# Designing a Minibinder Against a HicB Family Antitoxin

Target, a type II toxin-antitoxin system HicB family antitoxin from Chloroflexota: MAIYTVVLVPDRDKGGYSVSVPALPGLLTQGDTREEALDAACEAIAFHLECLAEEGTPIPSDDSVVGDPAGVGVLIELIEVPST

Starting design, a 73-residue minibinder: SEEKMRAIRRLLEDIFGRVDRFVAPRRFGRRVHIFDAAGIEITVSFPRGRPMVIISDPEKEDVAEKVLRILRN

Folding the sequences together gives this model.
Amino acid sequence: MAIYTVVLVPDRDKGGYSVSVPALPGLLTQGDTREEALDAACEAIAFHLECLAEEGTPIPSDDSVVGDPAGVGVLIELIEVPST
Amino acid sequence: SEEKMRAIRRLLEDIFGRVDRFVAPRRFGRRVHIFDAAGIEITVSFPRGRPMVIISDPEKEDVAEKVLRILRN
């Protein structure tokens, strides 16, 4: 199990959240609710880590420093992701 | 859908020019759509039916966001 910081940005047009992962730049996903966005983030991270492992690329650790919220309605969450 | 994949290809061609696309199976039987645009790799998959996008150049996340927006429609 590995822990990653995820950033959930409210989508004012469609509702729900767009999700990014600071330790895995370039990875984006979304969910219609907070719970669904966190589930989607877990699946997306697990998939990306598998891809990195297949390429022989070192798995990034979550060194993110979580400070004040980045904006109105933005959620910063820690999630646990299967690493094996 | 193939309609959305064609829209993504068109978007990437407008930005980068030549785009190569292929599909690969991955862990858990997921179907993965990979676009290679000028040495930048954009990966699209639908875990649990929800779209995800990975772009190999983190400075191009705005492109990945545009791709994700196509997939959400």

Every structure and every outcome in this talk is computed, not measured.

## The site

Let's look at the target first. One helix supplies most of the surface: Glu36, Asp39, Ala40, Glu43, Ala44, Phe47, His48, Glu50, Cys51, Glu54 and Glu55. It is acidic, with Phe47 as a greasy landmark. Beside it runs a strand, Leu27 to Gln30, flanked by a loop at Pro25 and Gly26 and by a polar patch around Asp11 and Lys14.

In the starting model, the binder's Arg26, Arg30, Val32 and Met52 gather around the target's Phe47. Binder strand 4 pairs backbone to backbone with the target, Val53 with Leu28 and Ile55 with Gly26. Binder helix 2 covers the target's strand through Glu61, Ala64, Leu68 and Arg72. Each variant below is built on the working design, meaning the best so far.

## R26N/P47F/P58S

Three loop substitutions come together. Arg26 packs against the target's Phe47 and forms a salt bridge with Glu54, Pro47 only grazes Glu43, and Pro58 rests on Pro25. How does the variant do? Predicted binding is far weaker, and the starting design stays the working design. The new Phe47 of the binder does reach the target's Glu43, Ala44 and Phe47, and Ser58 keeps Pro25. Asn26, however, has no charge to pair with Glu54, which may contribute to the loss.

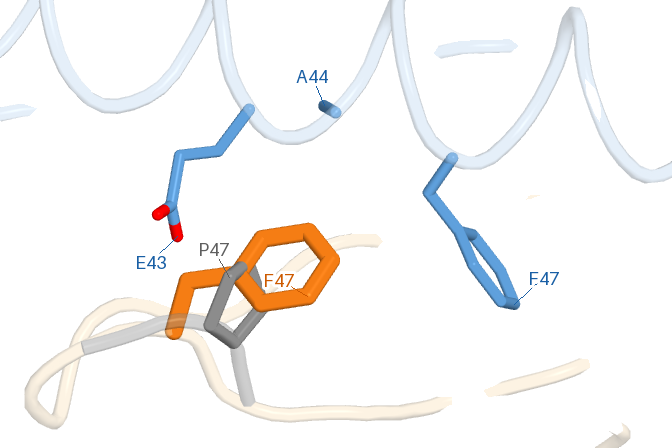
Close-up of P47F with the target's Glu43, Ala44 and Phe47; the old side chain is gray, the new one orange and the target's residues blue. Dashes in these pictures mark polar contacts in a single prediction; the text follows the consensus of the predictions, so the two can differ.

## A64I/R72N

Both substitutions sit on binder helix 2. Ala64 packs on the target's Leu28; Arg72 pairs with Asp11 and lies over Lys14 and Gln30. In silico, this variant underperforms the working design by a wide margin and is dropped. The model is too uncertain for its new contacts to be read. Asn72 cannot form Arg72's salt bridge, but the larger residue at 64 could equally be to blame.

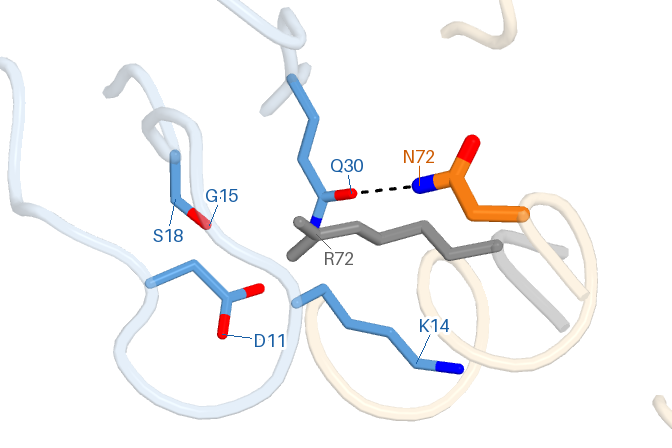
Close-up of R72N with the target's Asp11, Lys14, Gly15, Ser18 and Gln30.

## R27E/V53Y

Now a charge reversal in a loop and a bulky ring in strand 4. Arg27 lies near the target's Glu50, at the edge of contact, while Val53 pairs with Leu28 through its backbone. Predicted binding drops sharply, so the working design is unchanged. Again the pose is too unsure to interpret. A plausible reason is that Glu27 brings negative charge to an already acidic helix, though V53Y may matter as much.

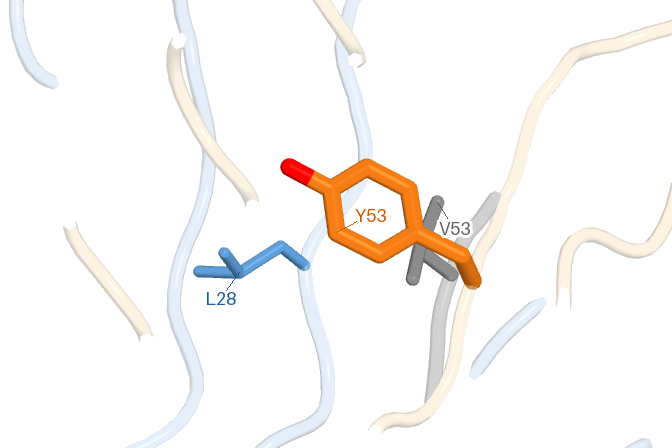
Close-up of V53Y with the target's Leu28.

## P58L/E65D

Pro58 touches the target's Pro25, and Glu65, on helix 2, comes just within reach of Leu28. With both substituted, the variant is roughly level with the working design in silico, and it is not carried forward. Leu58 still packs on Pro25, and Asp65 hydrogen-bonds to Ser18. One hydrophobic residue replaces another at 58, which may be why so little changes there.

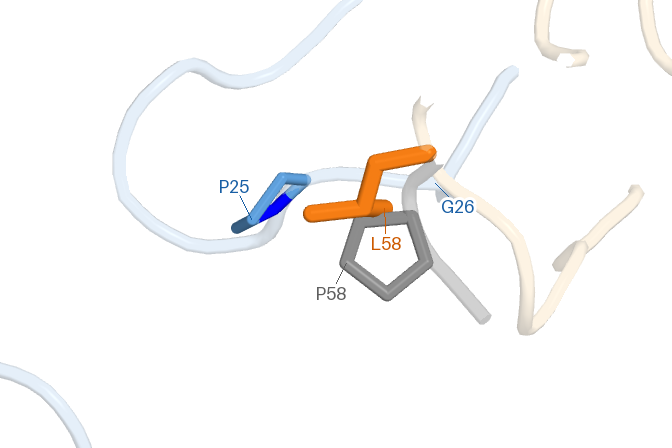
Close-up of P58L with the target's Pro25 and Gly26.

## R48N/E59D

Arg48, in a loop, packs on the target's Glu43 and forms a salt bridge with it. Glu59 has no lasting contact with the target. This variant outperforms the working design in silico, and both substitutions are carried forward. Asn48 still packs on Glu43 and now hydrogen-bonds to it; Asp59 remains uninvolved, while Arg72 gains packing on Asp11. It seems a polar, uncharged side chain can serve beside Glu43, though the pair was only tested together.

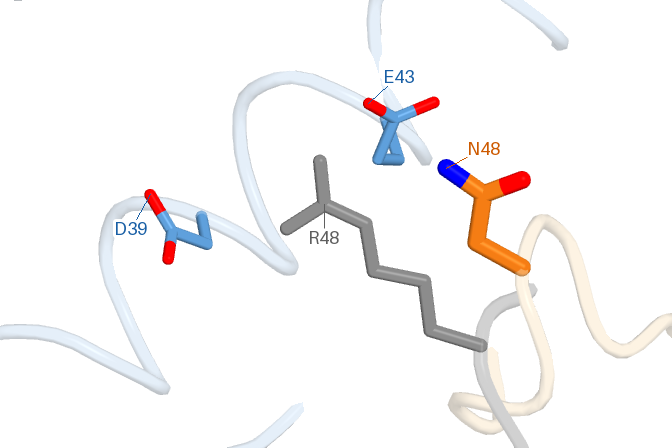
Close-up of R48N with the target's Asp39 and Glu43.

## P51Q/E61Y

Pro51 hydrogen-bonds to Thr29 through its backbone and packs on Gln30. Glu61 uses its side chain to hydrogen-bond to the backbone of Gly26. Substituting both makes predicted binding much weaker, and the working design stands. Gln51 keeps the Thr29 bond and adds one to Gln30. Tyr61 instead packs on Ser20 and Leu28, giving up Gly26. Its bulk may fit poorly there, but the two effects are not separated.

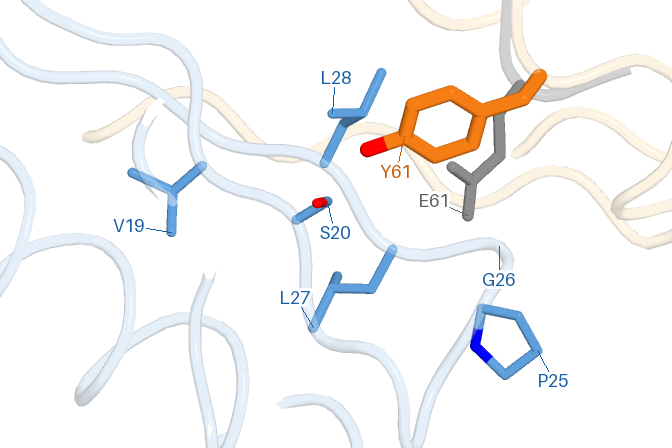
Close-up of E61Y with the target's Val19, Ser20, Pro25, Gly26, Leu27 and Leu28.

## I55V/R72I

Ile55 pairs with the target's Gly26 through its backbone and packs on it. Arg72 is busier in this working design: salt bridges to Asp11 and Asp32, hydrogen bonds to Gln30 and the backbone of Gly15, and packing on Lys14. The variant has stronger predicted binding and becomes the working design. Val55 preserves both Gly26 contacts. Ile72 packs on Lys14 and Gln30, with a backbone hydrogen bond to Lys14. Elsewhere, Arg30 pairs with Glu43 and Arg50 with Glu36. With so many links lost at 72, the contacts don't clearly explain the gain.

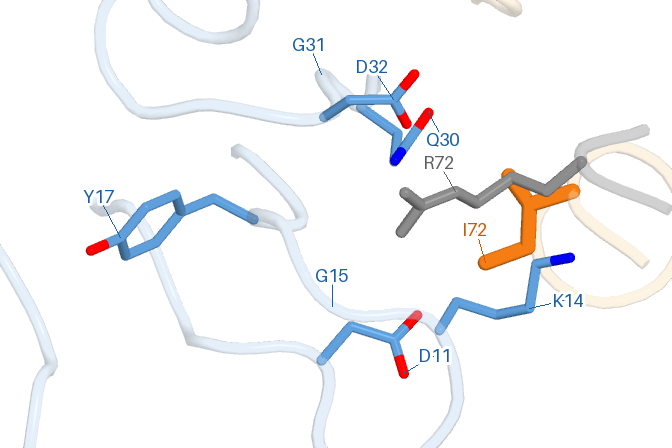
Close-up of R72I with the target's Asp11, Lys14, Gly15, Tyr17, Gln30, Gly31 and Asp32.

## R27Y/P51L

Arg27 now packs on the target's Phe47 and Cys51, and Pro51 still makes its backbone hydrogen bond to Thr29. Swap both, and the variant underperforms badly in silico; it is set aside. Surprisingly, Tyr27 keeps Phe47 and Cys51, and Leu51 keeps Thr29. What disappears is the pairing of Arg30 with Glu43 and of Arg50 with Glu36. Tyr27 also lacks arginine's positive charge, a likely handicap beside an acidic helix.

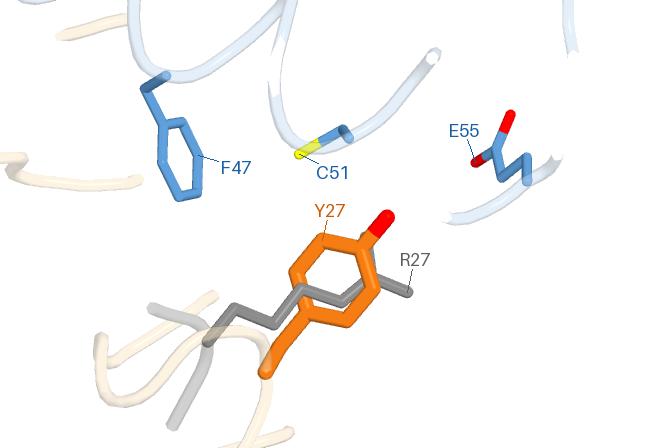
Close-up of R27Y with the target's Phe47, Cys51 and Glu55.

## E65I/L68M

Two neighbors on helix 2 change here. Glu65 packs on the target's Leu28, and Leu68 on Thr29 and Gln30. Predicted binding is weaker than the working design's, so neither substitution is kept. Ile65 holds Leu28; Met68 touches Leu28 and Thr29 but leaves Gln30. Arg69 gains a salt bridge with Asp13, while Glu61 loses Leu28. These shifts are small and mixed, and they do not identify a cause.

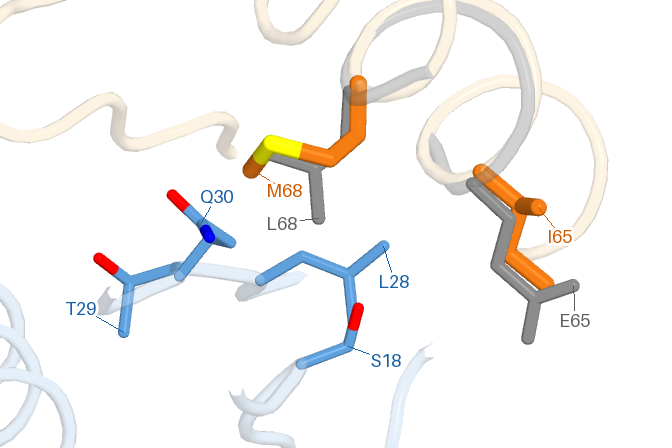
Close-up of L68M and E65I with the target's Ser18, Leu28, Thr29 and Gln30.

## R50L/A64L

Arg50, a loop residue, forms salt bridges with the target's Asp32 and Glu36 and packs on Ala40. Ala64 packs on Leu28. With leucine at both positions, the variant underperforms the working design in silico and is not adopted. Leu50 keeps only Ala40. Leu64 spreads over Gly26, Leu27 and Leu28, yet Glu61 loses its contacts with Gly26 and Leu28. The larger side chain at 64 may be crowding Glu61 out.

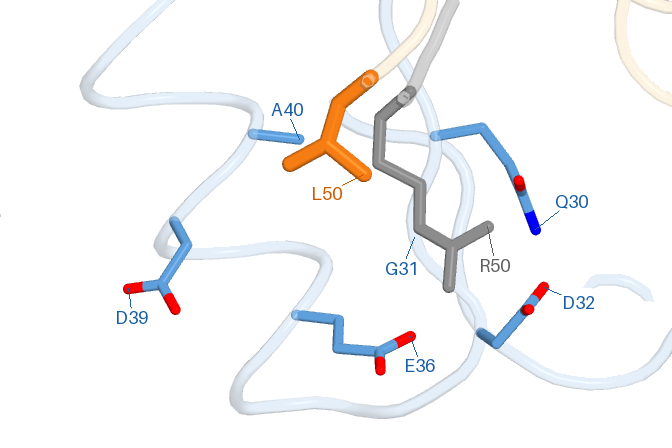
Close-up of R50L with the target's Gln30, Gly31, Asp32, Glu36, Asp39 and Ala40.

## P58N/I72M/N73S

Pro58 sits on the target's Pro25, Ile72 on Lys14 and Gln30, and Asn73 just brushes Lys14. All three substitutions together leave predicted binding much weaker, and the working design holds its place. Asn58 and Met72 retain their packing, but 72 loses its backbone hydrogen bond to Lys14, and Ser73 makes no lasting contact. Farther away, Arg50 loses Glu36 and Arg27 loses Phe47. The local changes look too modest to account for so large a drop.

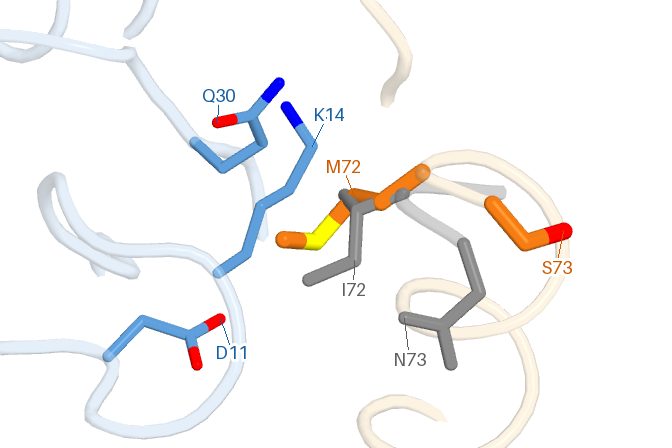
Close-up of I72M and N73S with the target's Asp11, Lys14 and Gln30.

## R30A/E61D

Arg30 pairs with the target's Glu43 and packs on Phe47; Glu61 hydrogen-bonds to the backbone of Gly26 and packs on Gly26 and Leu28. Replace both and predicted binding is weaker, so the working design carries on. Ala30 makes no stable contact, and Asp61 scarcely reaches Gly26. Both side chains are shorter than those they replace, which probably explains the lost contacts, though not which loss matters more.

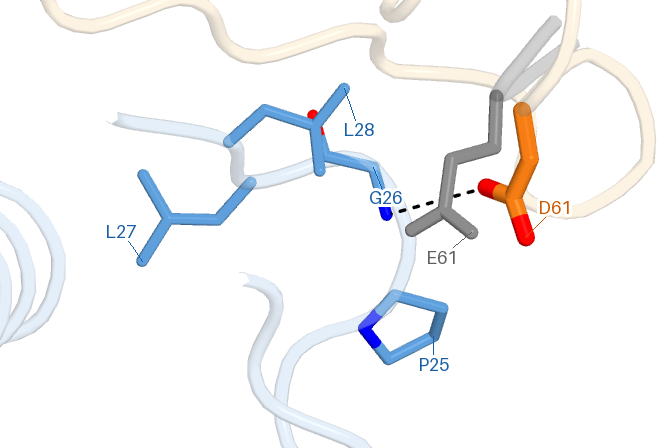
Close-up of E61D with the target's Pro25, Gly26, Leu27 and Leu28.

## A64I/E65Y

Adjacent residues on helix 2, Ala64 and Glu65, both pack on the target's Leu28. Their substitution yields a variant that falls far behind the working design in silico, and it is discarded. Ile64 touches Gly26 as well as Leu28, and Tyr65 stays on Leu28. Meanwhile, Glu61 loses its hydrogen bond to Gly26, and Arg50 its salt bridge with Glu36. Added bulk on this face of the helix may disturb its neighbors.

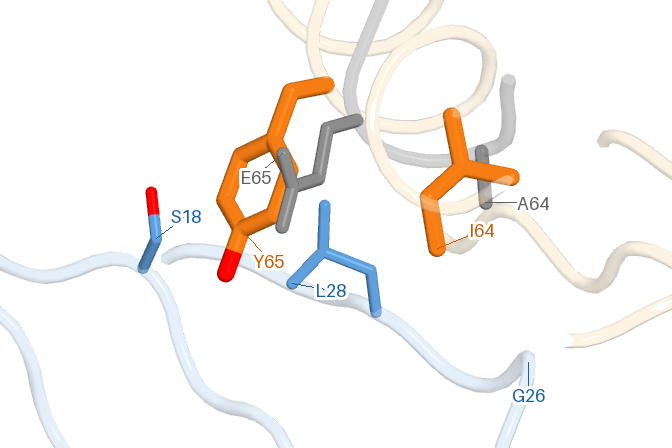
Close-up of A64I and E65Y with the target's Ser18, Gly26 and Leu28.

## L11V/R27K

Leu11, on binder helix 1, is away from the target. Arg27 packs on Phe47 and Cys51. The outcome? Weaker predicted binding, and no change to the working design. Val11 stays out of the interface, whereas Lys27 moves to Glu54 and leaves Phe47 and Cys51. Lysine retains the positive charge, so charge alone may not be enough at 27; still, L11V could contribute from inside the binder.

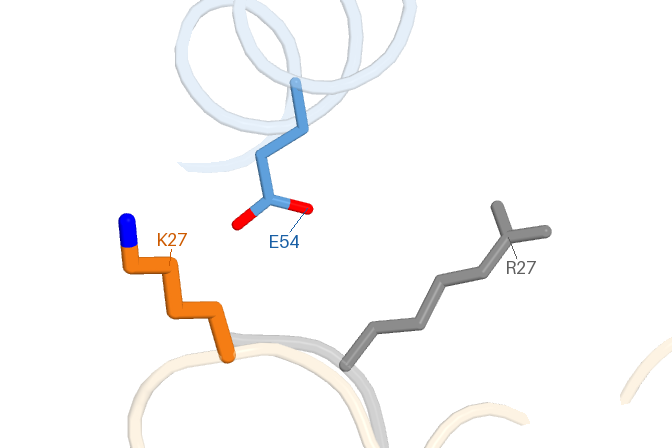
Close-up of R27K, with the old binder laid onto the new pose, and the target's Glu54.

## F28Q/V32A/R50V

This variant trims three loop contacts. Phe28 packs on the target's Phe47, Glu50, Cys51 and Glu54; Val32 packs on Phe47; Arg50 pairs with Asp32 and Glu36 and rests on Ala40. Predicted binding is essentially unchanged, and the working design is retained. Gln28 loses all its contacts, Ala32 nearly loses Phe47, and Val50 touches its surroundings only lightly. Arg26 now packs on Phe47 and Cys51, and Ser45 on Phe47, which may compensate.

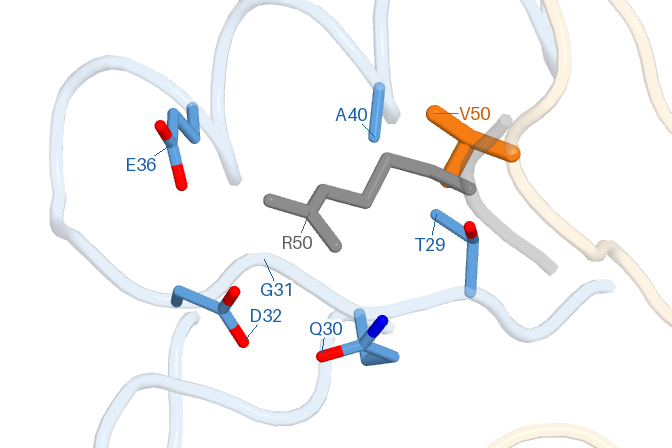
Close-up of R50V with the target's Thr29, Gln30, Gly31, Asp32, Glu36 and Ala40.

## N48V/E61S

Asn48 packs on the target's Glu43, while Glu61 hydrogen-bonds to the backbone of Gly26 and packs on Gly26 and Leu28. The variant comes out about even with the working design in silico and is not carried forward. Val48 still covers Glu43. Ser61, a smaller residue, gives up Gly26 and nearly all of Leu28, but Leu68 picks up Leu28, perhaps offsetting some of the loss.

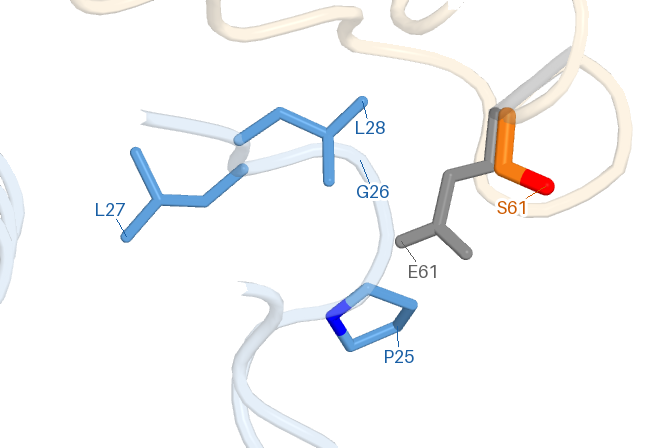
Close-up of E61S with the target's Pro25, Gly26, Leu27 and Leu28.

## F22V/F28L/N73E

Phe22, on strand 1, does not touch the target. Phe28 packs on Phe47, Glu50, Cys51 and Glu54, and Asn73 sits at the margin of Lys14. Together, these substitutions outperform the working design in silico, and all three are adopted. Leu28 reproduces all four of Phe28's contacts, as a smaller hydrophobic residue plausibly can. Arg27 gains a salt bridge with Glu55, while Arg30 and Arg50 lose theirs. Glu73 still only skims Lys14, so the source of the gain is unresolved.

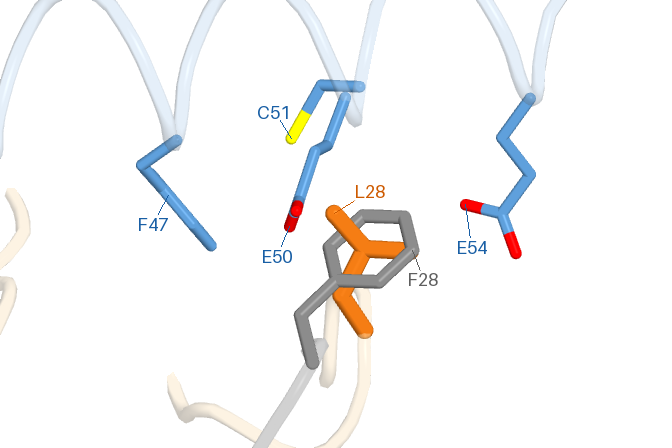
Close-up of F28L with the target's Phe47, Glu50, Cys51 and Glu54.

## V32I/R50Y/A64F

Val32 packs on the target's Phe47, Arg50 on Ala40 and Ala64 on Leu28. Three larger side chains replace or extend these contacts. Predicted binding is weaker, and the working design remains in place. Ile32 keeps Phe47, Tyr50 spreads over Asp39, Ala40 and Glu43, and Phe64 adds Gly26. But Glu61 and Val55 lose their packing on Gly26. The bulk of Phe64 may be displacing them.

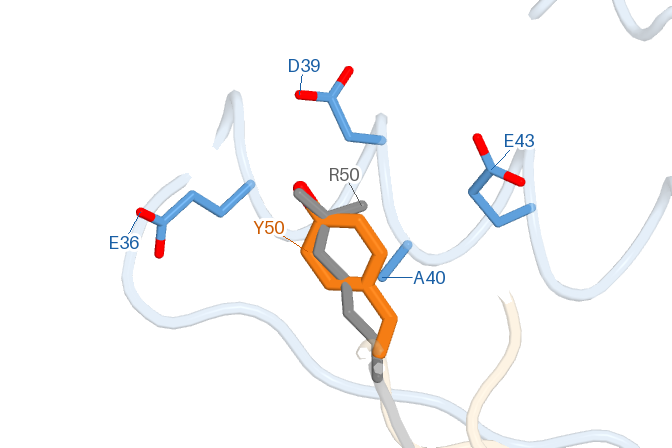
Close-up of R50Y with the target's Glu36, Asp39, Ala40 and Glu43.

## V55I/I72R/E73N

Each substitution here restores a residue of the starting design. Val55 pairs with and packs on the target's Gly26, Ile72 packs on Lys14 and Gln30, and Glu73 barely meets Lys14. In silico, there is little to choose between this variant and the working design, which is kept. Ile55 preserves the Gly26 contacts; Arg72 holds Lys14 but not Gln30; Asn73 drifts free. Valine and isoleucine are similar in character, so an even result at 55 is unsurprising.

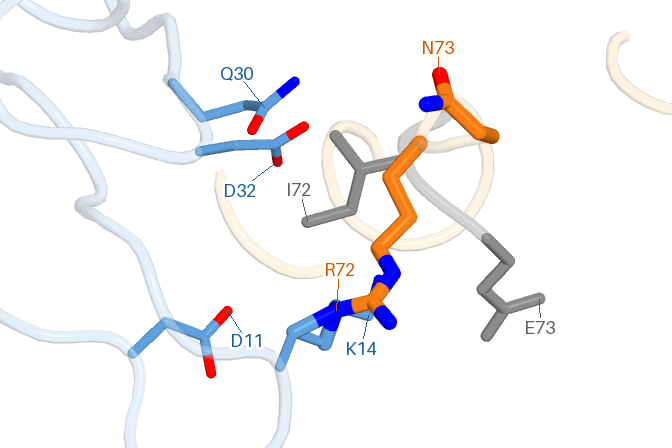
Close-up of I72R and E73N with the target's Asp11, Lys14, Gln30 and Asp32.

## The overall best

The best design is the one carrying F22V/F28L/R48N/I55V/E59D/R72I/N73E. Its predicted binding is far stronger than the starting design's, and its modelled interface is confident.

Final design: SEEKMRAIRRLLEDIFGRVDRVVAPRRLGRRVHIFDAAGIEITVSFPNGRPMVIVSDPDKEDVAEKVLRILIE

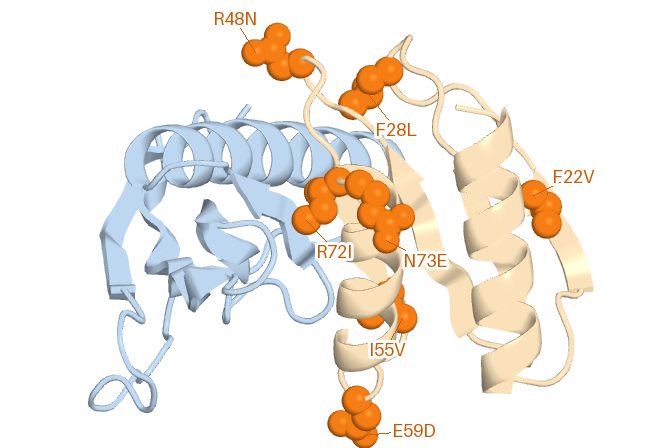
The whole final complex, with the target pale blue, the binder pale orange and the side chains that differ from the start shown as orange spheres.

## What this target wants from a binder

The predictions favor a hydrophobic cluster around the target's Phe47. Binder Met52, Val32 and Leu28 supply it in the final model, with Arg30 alongside. There is tolerance here: losing most of the contact at 28 and 32 together leaves the prediction level.

Arginine looks like the best choice at 27, where Glu, Tyr and Lys all appear in weaker variants. Each arrived with another substitution, so this is a lean, not proof. Charge matters less clearly at 48, where Asn and Val both remain workable beside Glu43, or at 50, where Val is tolerated.

Along the target's strand, the binder wants its own strand 4 backbone pairing, with Val or Ile at 55. Proline at 51 is worth keeping, since both replacements come with large predicted losses even though the backbone bond to Thr29 survives.

On helix 2, the predictions favor a small residue at 64: Ile, Leu and Phe all appear in weaker variants, always in company. Leu68 is a sensible hydrophobic partner for Leu28, Thr29 and Gln30. Glu61 offers a good hydrogen bond to Gly26, yet Ser61 is tolerated in one combination. At 72, Ile and Arg can both serve, while Asn and Met come with large losses in mixed variants.

What should be avoided? Extra bulk at 64, first of all, and trading away Arg27. Above all, don't judge a substitution by its new contacts alone: several variants here gain contacts and are still predicted to bind less well.